User: The target is a bacterial 3-oxoacyl-ACP reductase, an enzyme of fatty acid synthesis.

Target sequence: MIERRYGKIINISSQAGRYASELAGPYYAAAKAGQLGFTRQLALKLGPYGIYVNAITPGVIISGPRVEKMWLTSTEKDRQEMVSKIPLRRLGMAEEIANVVVFLASDESSYITGVTIDVNGGRFMS

Starting 64-residue minibinder: MKLKIVINTSKPIEELAKEPGVVILHFAEEEDDEEAERNRAIAEATAKKLKEKGLVDFGYEEYN

Structure prediction before any mutation:
């Protein structure tokens, strides 16, 4: 007897899985890109059981004390250089990634599975 | 519905998905301490928001 399940799988990848950048090594980029393919295949396999599988590719976020200190102690020129390629002209916050995770975990996303959502301030557009 | 947040899964996803109402945040292998900090911050913010929405009444679990 096969039981139906309800579950949400959210793979946290990186913009390194979307495009080449000088900040990521080849192994890291390959692993993050692999998560996106894995997301699609699992969504296909698990969908009949009511299990959703999606991915998020965060851009650069202020993720902890190290990055926060670097940001707070940088000059305005250095901050502008860091965010010059980001349309929103700022780094993201962990809470902003979490907002998307919560949406994907909620019933408001009930027809979304197998997708990758870029959450990066516009740094990369696919 | 009772949700359980699972992070850092050394277990096969198929085994974890057998639990109904599970939200799995899968971060894969972390390259360095900075990525680990990012993942933890995302996980903590997610658990807080899910609790605020009344979807769960507990923090996250780490499996590794």
């Amino acid at each position: 007897m096969i039981e139906r399940r309800y579950g949400k799988i959210i793979n946290i990848s990186s913009q390194a899985g979307r495009y080449a950048s000088e900040l990521a090594g080849p192994y890291y980029a390959a692993a993050k890109a692999g998560q996106l393919g894995f997301t699609r295949q699992l969504a296909l396999k698990l969908g009949p059981y009511g299990i959703y599988v999606n991915a998020i590719t965060p851009g650069v976020i202020i993720s902890g004390p190290r990055v926060e200190k670097m940001w707070l102690t940088s000059t305005e020129k250095d901050r502008q250089e860091m965010v010059s390629k980001i349309p929103l002209r700022r780094l993201g916050m962990a809470e902003e990634i979490a907002n998307v995770v919560v949406f994907l975990a909620s019933d408001e996303s009930s027809y979304i599975t197998g997708v990758t959502i870029d959450v990066n301030g516009g740094r990369f557009m696919s | 519905m009772k949700l359980k947040i699972v992070i850092n899964t050394s277990k096969p996803i198929e085994e974890l998905a057998k639990e109904p109402g599970v939200v799995i945040l899968h971060f894969a292998e972390e390259e360095d301490d900075e990525e680990a900090e990012r993942n933890r911050a995302i996980a903590e913010a997610t658990a807080k928001k899910l609790k605020e929405k009344g979807l769960v009444d507990f923090g996250y679990e780490e499996y590794n």

What is the site like?

Expert: It centers on the target strand from G7 to I12, flanked by helices and loops. The binder's second strand pairs with it, and its helices lie alongside. No binder here has been made or tested; structures and binding effects alike are predictions.

User: Binder V22 pairs with target K8, H26 bonds to target I10, N11 and I12, and R38 bonds to target S13's backbone. Would V22L+H26F+R38M make the binder better?

Expert: Probably not; it looks unchanged, so the parent sequence stays. L22 and F26 keep the backbone pairing, which may explain the tolerance. M38 loses the S13 bond but still rests on target I61 and S63.

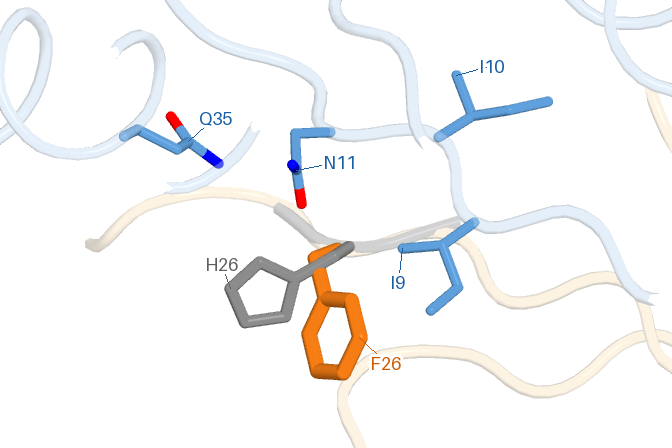
Binder H26F beside target I9, I10, N11 and Q35, with the old side chain gray, the new one orange and target residues blue. In every panel, a dashed line is a polar contact in that particular model; only those that persist from model to model count as bonds in the text.

User: Binder I7 and S10 have no lasting target contacts, while E31 leans on target Y28. I7F+S10D+E31K: keep or toss?

Expert: Either. Predicted binding is about the same, and the parent stays. F7 and D10 remain unengaged, and K31 still meets Y28, suggesting that this contact does not depend on charge.

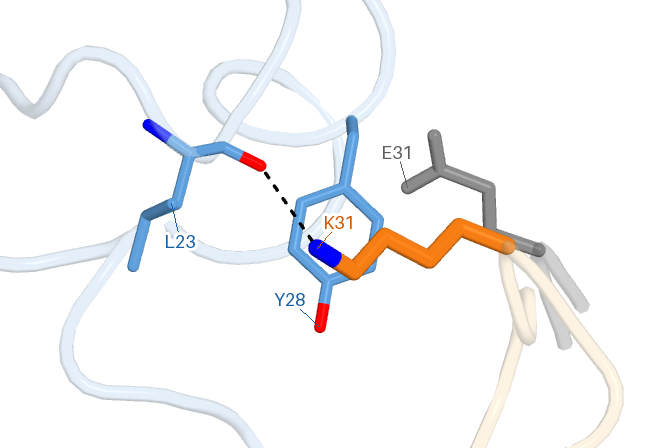
Binder E31K near target L23 and Y28.

User: Binder I24 pairs with target K8 and I10 and covers I9, while H26 and R38 bond to target N11 and S13. Does I24D+H26F+R38Y improve predicted binding over the parent?

Expert: No, predicted binding declines. No reliable bound structure emerges, so any explanation is tentative. F26 is tolerated in the first variant, which casts suspicion on aspartate, a poor strand former, or on the bulky tyrosine.

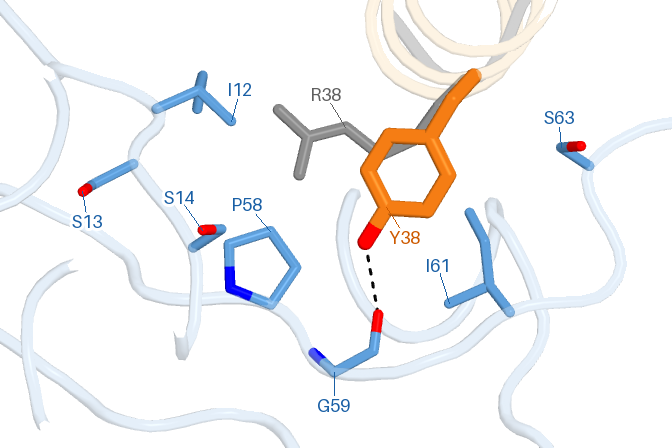
Binder R38Y near target S13, P58, I61 and S63.

User: Binder M1 touches target Y6, A28 touches target Q35, and T46 touches target V101. Does M1I+A28E+T46H give better predicted affinity than the parent?

Expert: No, poorer predicted affinity. The binder's placement is again uncertain. Larger polar side chains might crowd positions 28 and 46, but there are no contacts to confirm that.

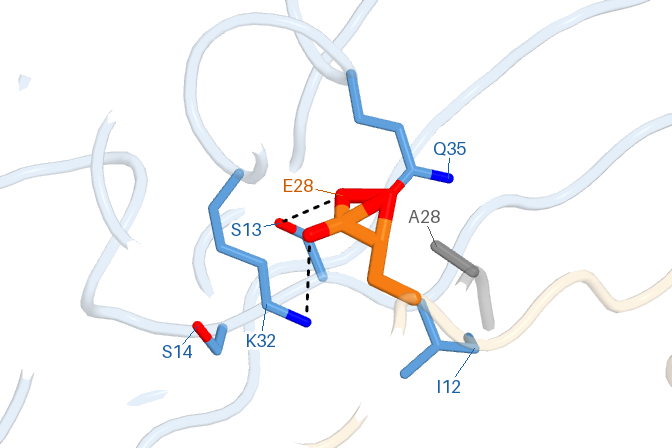
Binder A28E near target S13, K32 and Q35.

User: Binder A17 grazes target R5 and I51, V23 rests on target A105, and E31 on target Y28. Were the binder to carry A17W+V23L+E31D, how would it fare?

Expert: Likely on par with the parent, which stays. W17 reaches target L46, Y49 and I51, L23 adds target K8 and I10, and D31 keeps Y28. Binder I13 and L25 lose target I9 and V101 respectively, perhaps canceling the gains.

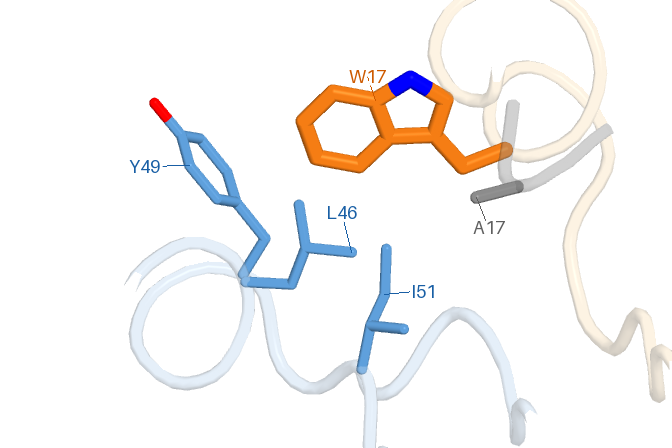
Binder A17W beside target L46, Y49 and I51.

User: Binder M1, E31 and L50 touch target Y6, Y28 and V102 respectively. Would M1L+E31M+L50F make the binder better?

Expert: Probably not; it looks unchanged, and nothing carries forward. L1 lets go of Y6, M31 holds Y28, and F50 spans target V102 and A105. That nonpolar patch apparently accepts a ring without any evident benefit.

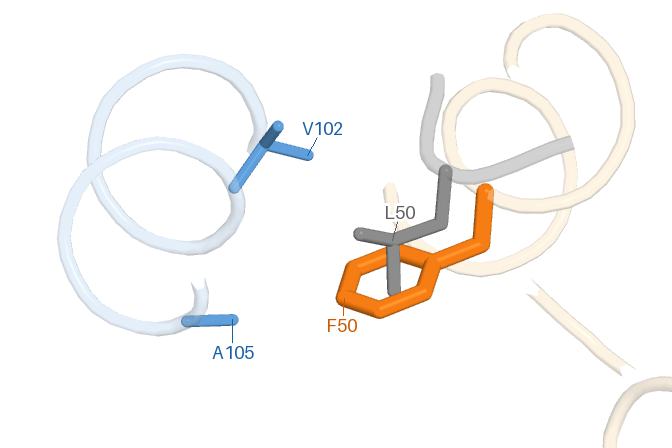
Binder L50F beside target V102 and A105.

User: Binder E31 meets target Y28, R38 bonds to target S13 close to K32, and T46 meets target V101. E31F+R38E+T46L: keep or toss?

Expert: Toss; predicted binding worsens. F31 and L46 keep their partners, but E38 loses the S13 bond and binder H26 loses its bond to target N11. Removing like-charge repulsion with K32 is evidently not enough. M38 also lacks the S13 bond, so that loss alone is an unlikely explanation.

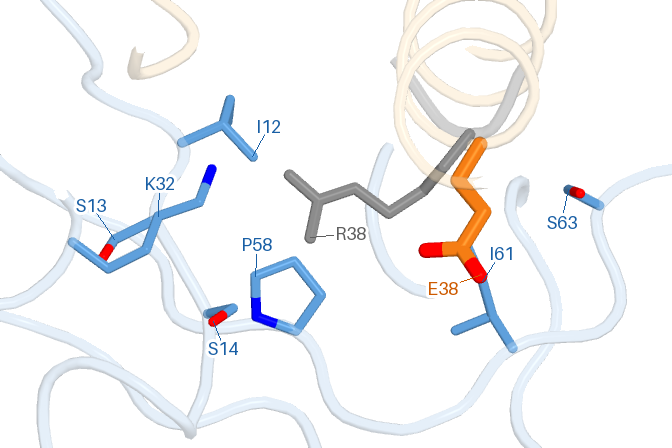
Binder R38E near target S13, K32, I61 and S63.

User: Binder I7 has no regular partner, A17 skims target R5 and I51, and V23 touches target A105. Does I7Y+A17T+V23I improve predicted binding over the parent?

Expert: Yes, predicted binding improves greatly, and this becomes the parent sequence. T17 sits against target I9 and I51, I23 adds target K8, and Y7 stays unengaged. Binder E14 gains a salt bridge with target K45 and contact with L46, while binder P20 meets target R5. The first helix may seat better, though no single substitution can be credited.

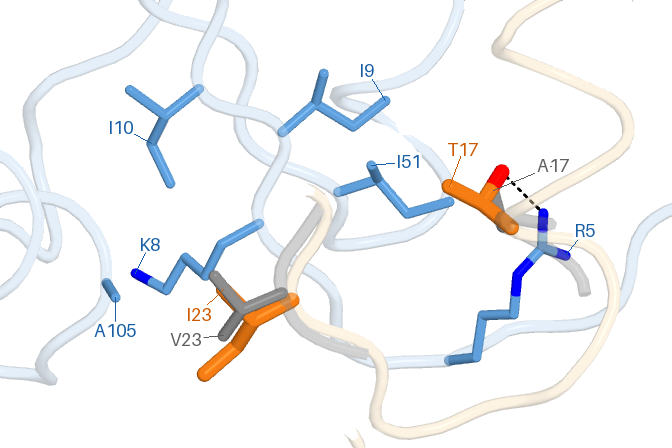
Binder A17T+V23I near target R5, K8, I9, I51 and A105.

User: Binder L25 nestles against target I10, I12 and V101, E31 touches target Y28, and R38 bonds to target S13. Does L25N+E31S+R38M give better predicted affinity than the new parent?

Expert: No, much poorer predicted affinity. N25 takes over the backbone bonds that binder H26 made with I10 and I12, suggesting that the strand slips by one residue without its nonpolar anchor. S31 leaves Y28, M38 adds target P58, and binder E14 loses its salt bridge.

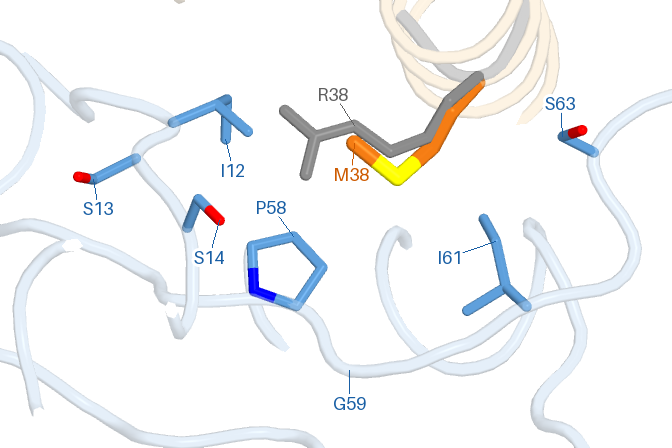
Binder R38M near target S13, P58, I61 and S63.

User: Binder E19 brushes target R5, R38 lies along target S13, I61 and S63, and A45 is just within reach of target A94, E95 and A98. How would a binder carrying E19Q+R38T+A45V fare?

Expert: Likely far worse than the parent. Q19 makes no lasting contact, T38 bonds to S63 instead of S13, and V45 presses on E95 and A98. Binder I13, E14 and P20 all shed contacts, so changes on the second helix may unsettle the first.

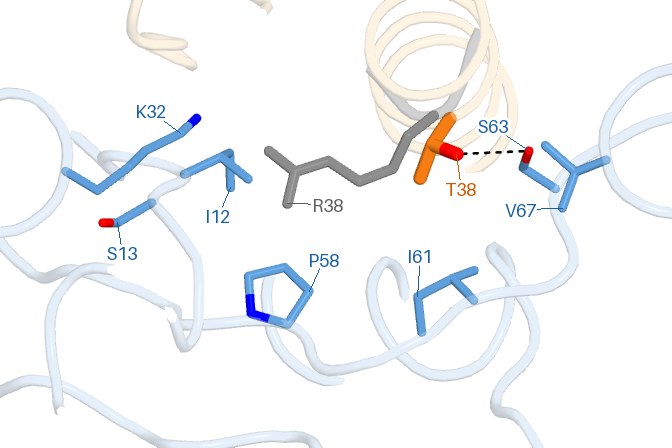
Binder R38T near target S13, I61 and S63.

User: Binder P20 rests on target R5, E31 on target Y28, and E34 forms a salt bridge with target R66. Would P20R+E31V+E34K make the binder better?

Expert: Probably not; it looks much worse. R20 gains a salt bridge with target E3 and V31 keeps Y28, but K34 gives up the R66 bridge and touches target V67. The charge reversal or a looser loop without proline could be responsible.

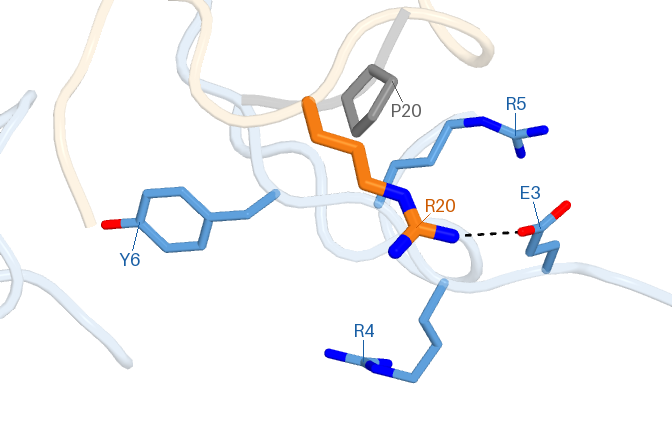
Binder P20R beside target E3, R4, R5 and Y6.

User: Binder E31 lies on target Y28, while A47 and G59 have no stable target partners. E31K+A47V+G59D: keep or toss?

Expert: Keep; predicted binding improves, making this the parent sequence. K31 stays on Y28, V47 and D59 remain off the interface, and binder A41 now touches target S63. The contacts explain little. E31K also appears in an earlier neutral variant, so an effect on the binder's own fold is possible.

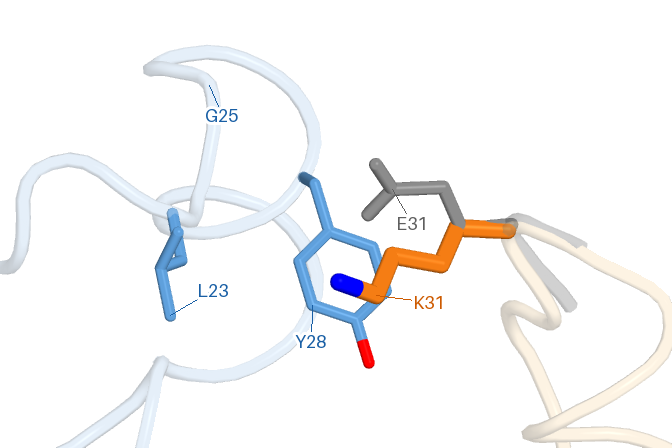
Binder E31K near target L23, G25 and Y28.

User: Binder L25 contacts target I10, I12 and V101, D33 grazes target R66, and I42 fits against target I61, A94 and I97. Does L25R+D33S+I42L improve predicted binding over this parent?

Expert: No, predicted binding declines sharply. S33 and L42 keep the same neighbors, but R25 turns toward target I9 and N11 and pairs with I10 and I12. The strand appears to slip as with asparagine, plausibly because the nonpolar patch rejects a charge.

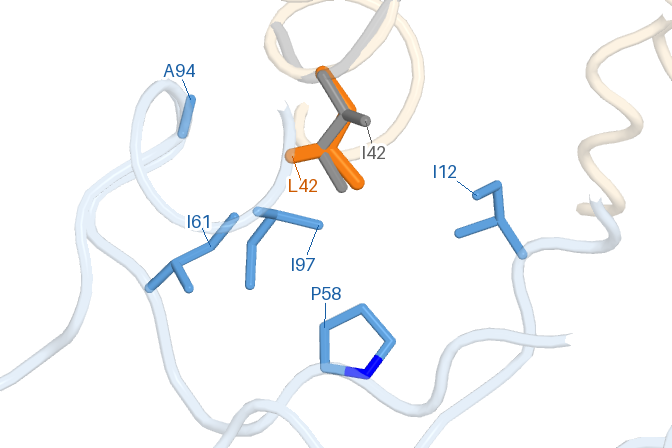
Binder I42L among target I12, P58, I61, A94 and I97.

User: Binder E14 engages target K45 and L46, L25 covers target I10, I12 and V101, and K53 touches target V102. Does E14R+L25R+K53V give better predicted affinity?

Expert: No, far poorer predicted affinity. R14 loses the salt bridge and only brushes target M1, V53 leaves V102, and R25 shows the same shifted pairing. That recurring shift implicates position 25, although arginine also seems a poor match for K45.

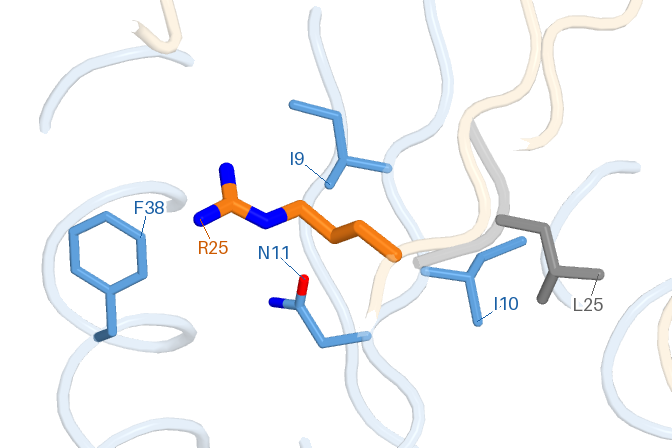
Binder L25R near target I9, I10, N11 and F38, with the old binder laid onto the new pose.

User: Binder P20 touches target R5, I24 pairs with the target strand over I9, and E37 skirts the target stretch from S63 to R66. How would P20K+I24R+E37Y fare?

Expert: Likely much worse than the parent. K20 forms a salt bridge with target E3, R24 keeps the pairing, and Y37 meets target G64 and P65. However, binder I13 leaves I9 and E14 leaves target K45, suggesting a displaced first helix.

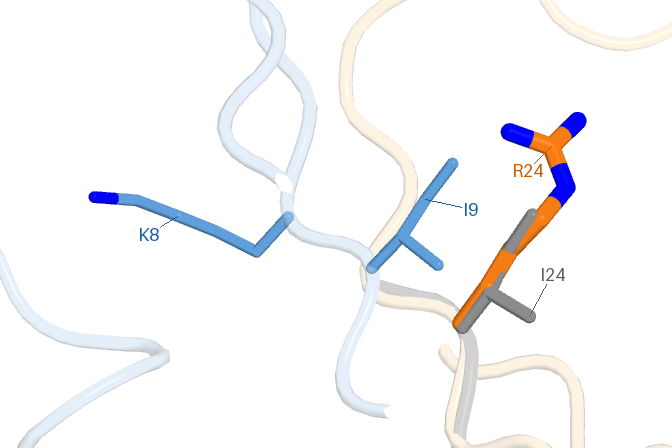
Binder I24R beside target K8 and I9.

User: Binder K18 hardly reaches target R5, P20 rests on it, and F27 lies against target I12. Would K18W+P20L+F27T make the binder better?

Expert: Probably not; it looks far worse. W18 occupies target I9 and I51, L20 has no lasting contact, and T27 keeps I12. Binder E14 loses target K45 and L46, perhaps because tryptophan pushes its helix aside or the loop needs proline.

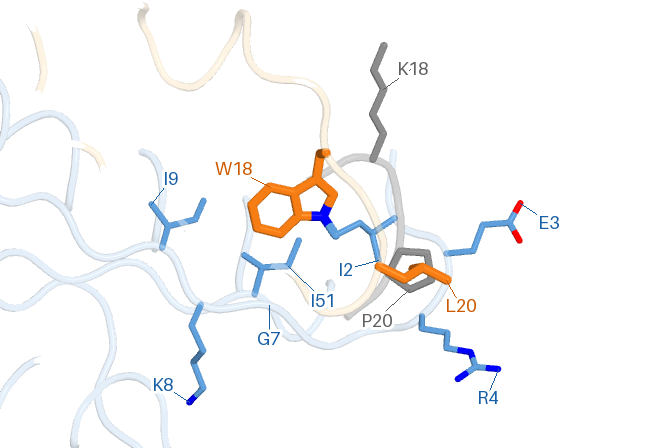
Binder K18W+P20L near target E3, R4, I9 and I51, with the old binder laid onto the new pose.

User: Which design is best overall?

Expert: The one carrying I7Y+A17T+V23I+E31K+A47V+G59D. It has a confidently modelled interface and is predicted to bind far better than the start.

Final sequence: MKLKIVYNTSKPIEELTKEPGVIILHFAEEKDDEEAERNRAIAEATVKKLKEKGLVDFDYEEYN

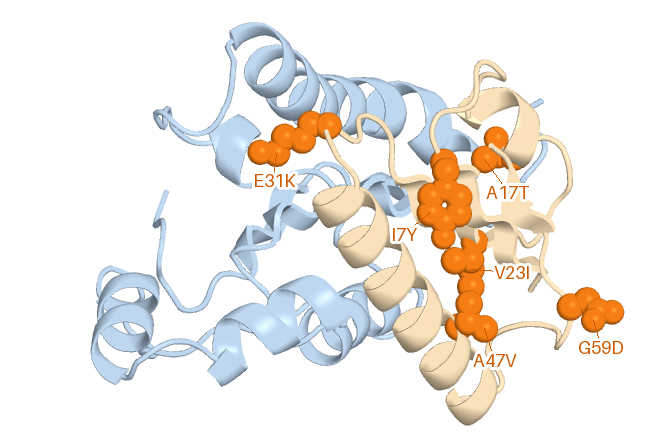
The whole final complex, with the target pale blue, the binder pale orange and side chains that differ from the start as orange spheres.

User: What does this target want from a binder?

Expert: The predictions favor a strand paired through binder positions 22, 24 and 26 with target K8, I10 and I12. They favor nonpolar side chains along it: I23, I24, F27 and especially L25, whose polar replacements all accompany shifted pairing.

On the first helix, they favor binder I13 and a compact T17 against target I9, with acidic E14 facing target K45 and P20 in the following loop. Every variant with a large predicted decline loses some E14 contact.

The second helix uses binder E35 against target Y28 and K32, R38 against target S13 and I61, and I42, T46, K49 and L50 along the target helix from A94 to V102. Binder position 31 accepts varied side chains against target Y28.

The predictions discourage charges at binder positions 24 and 25, replacing P20, and short, acidic or aromatic residues at 38, although each is seen only alongside other substitutions. Added contacts seem to help little when they cost the strand's alignment or the first helix's grip.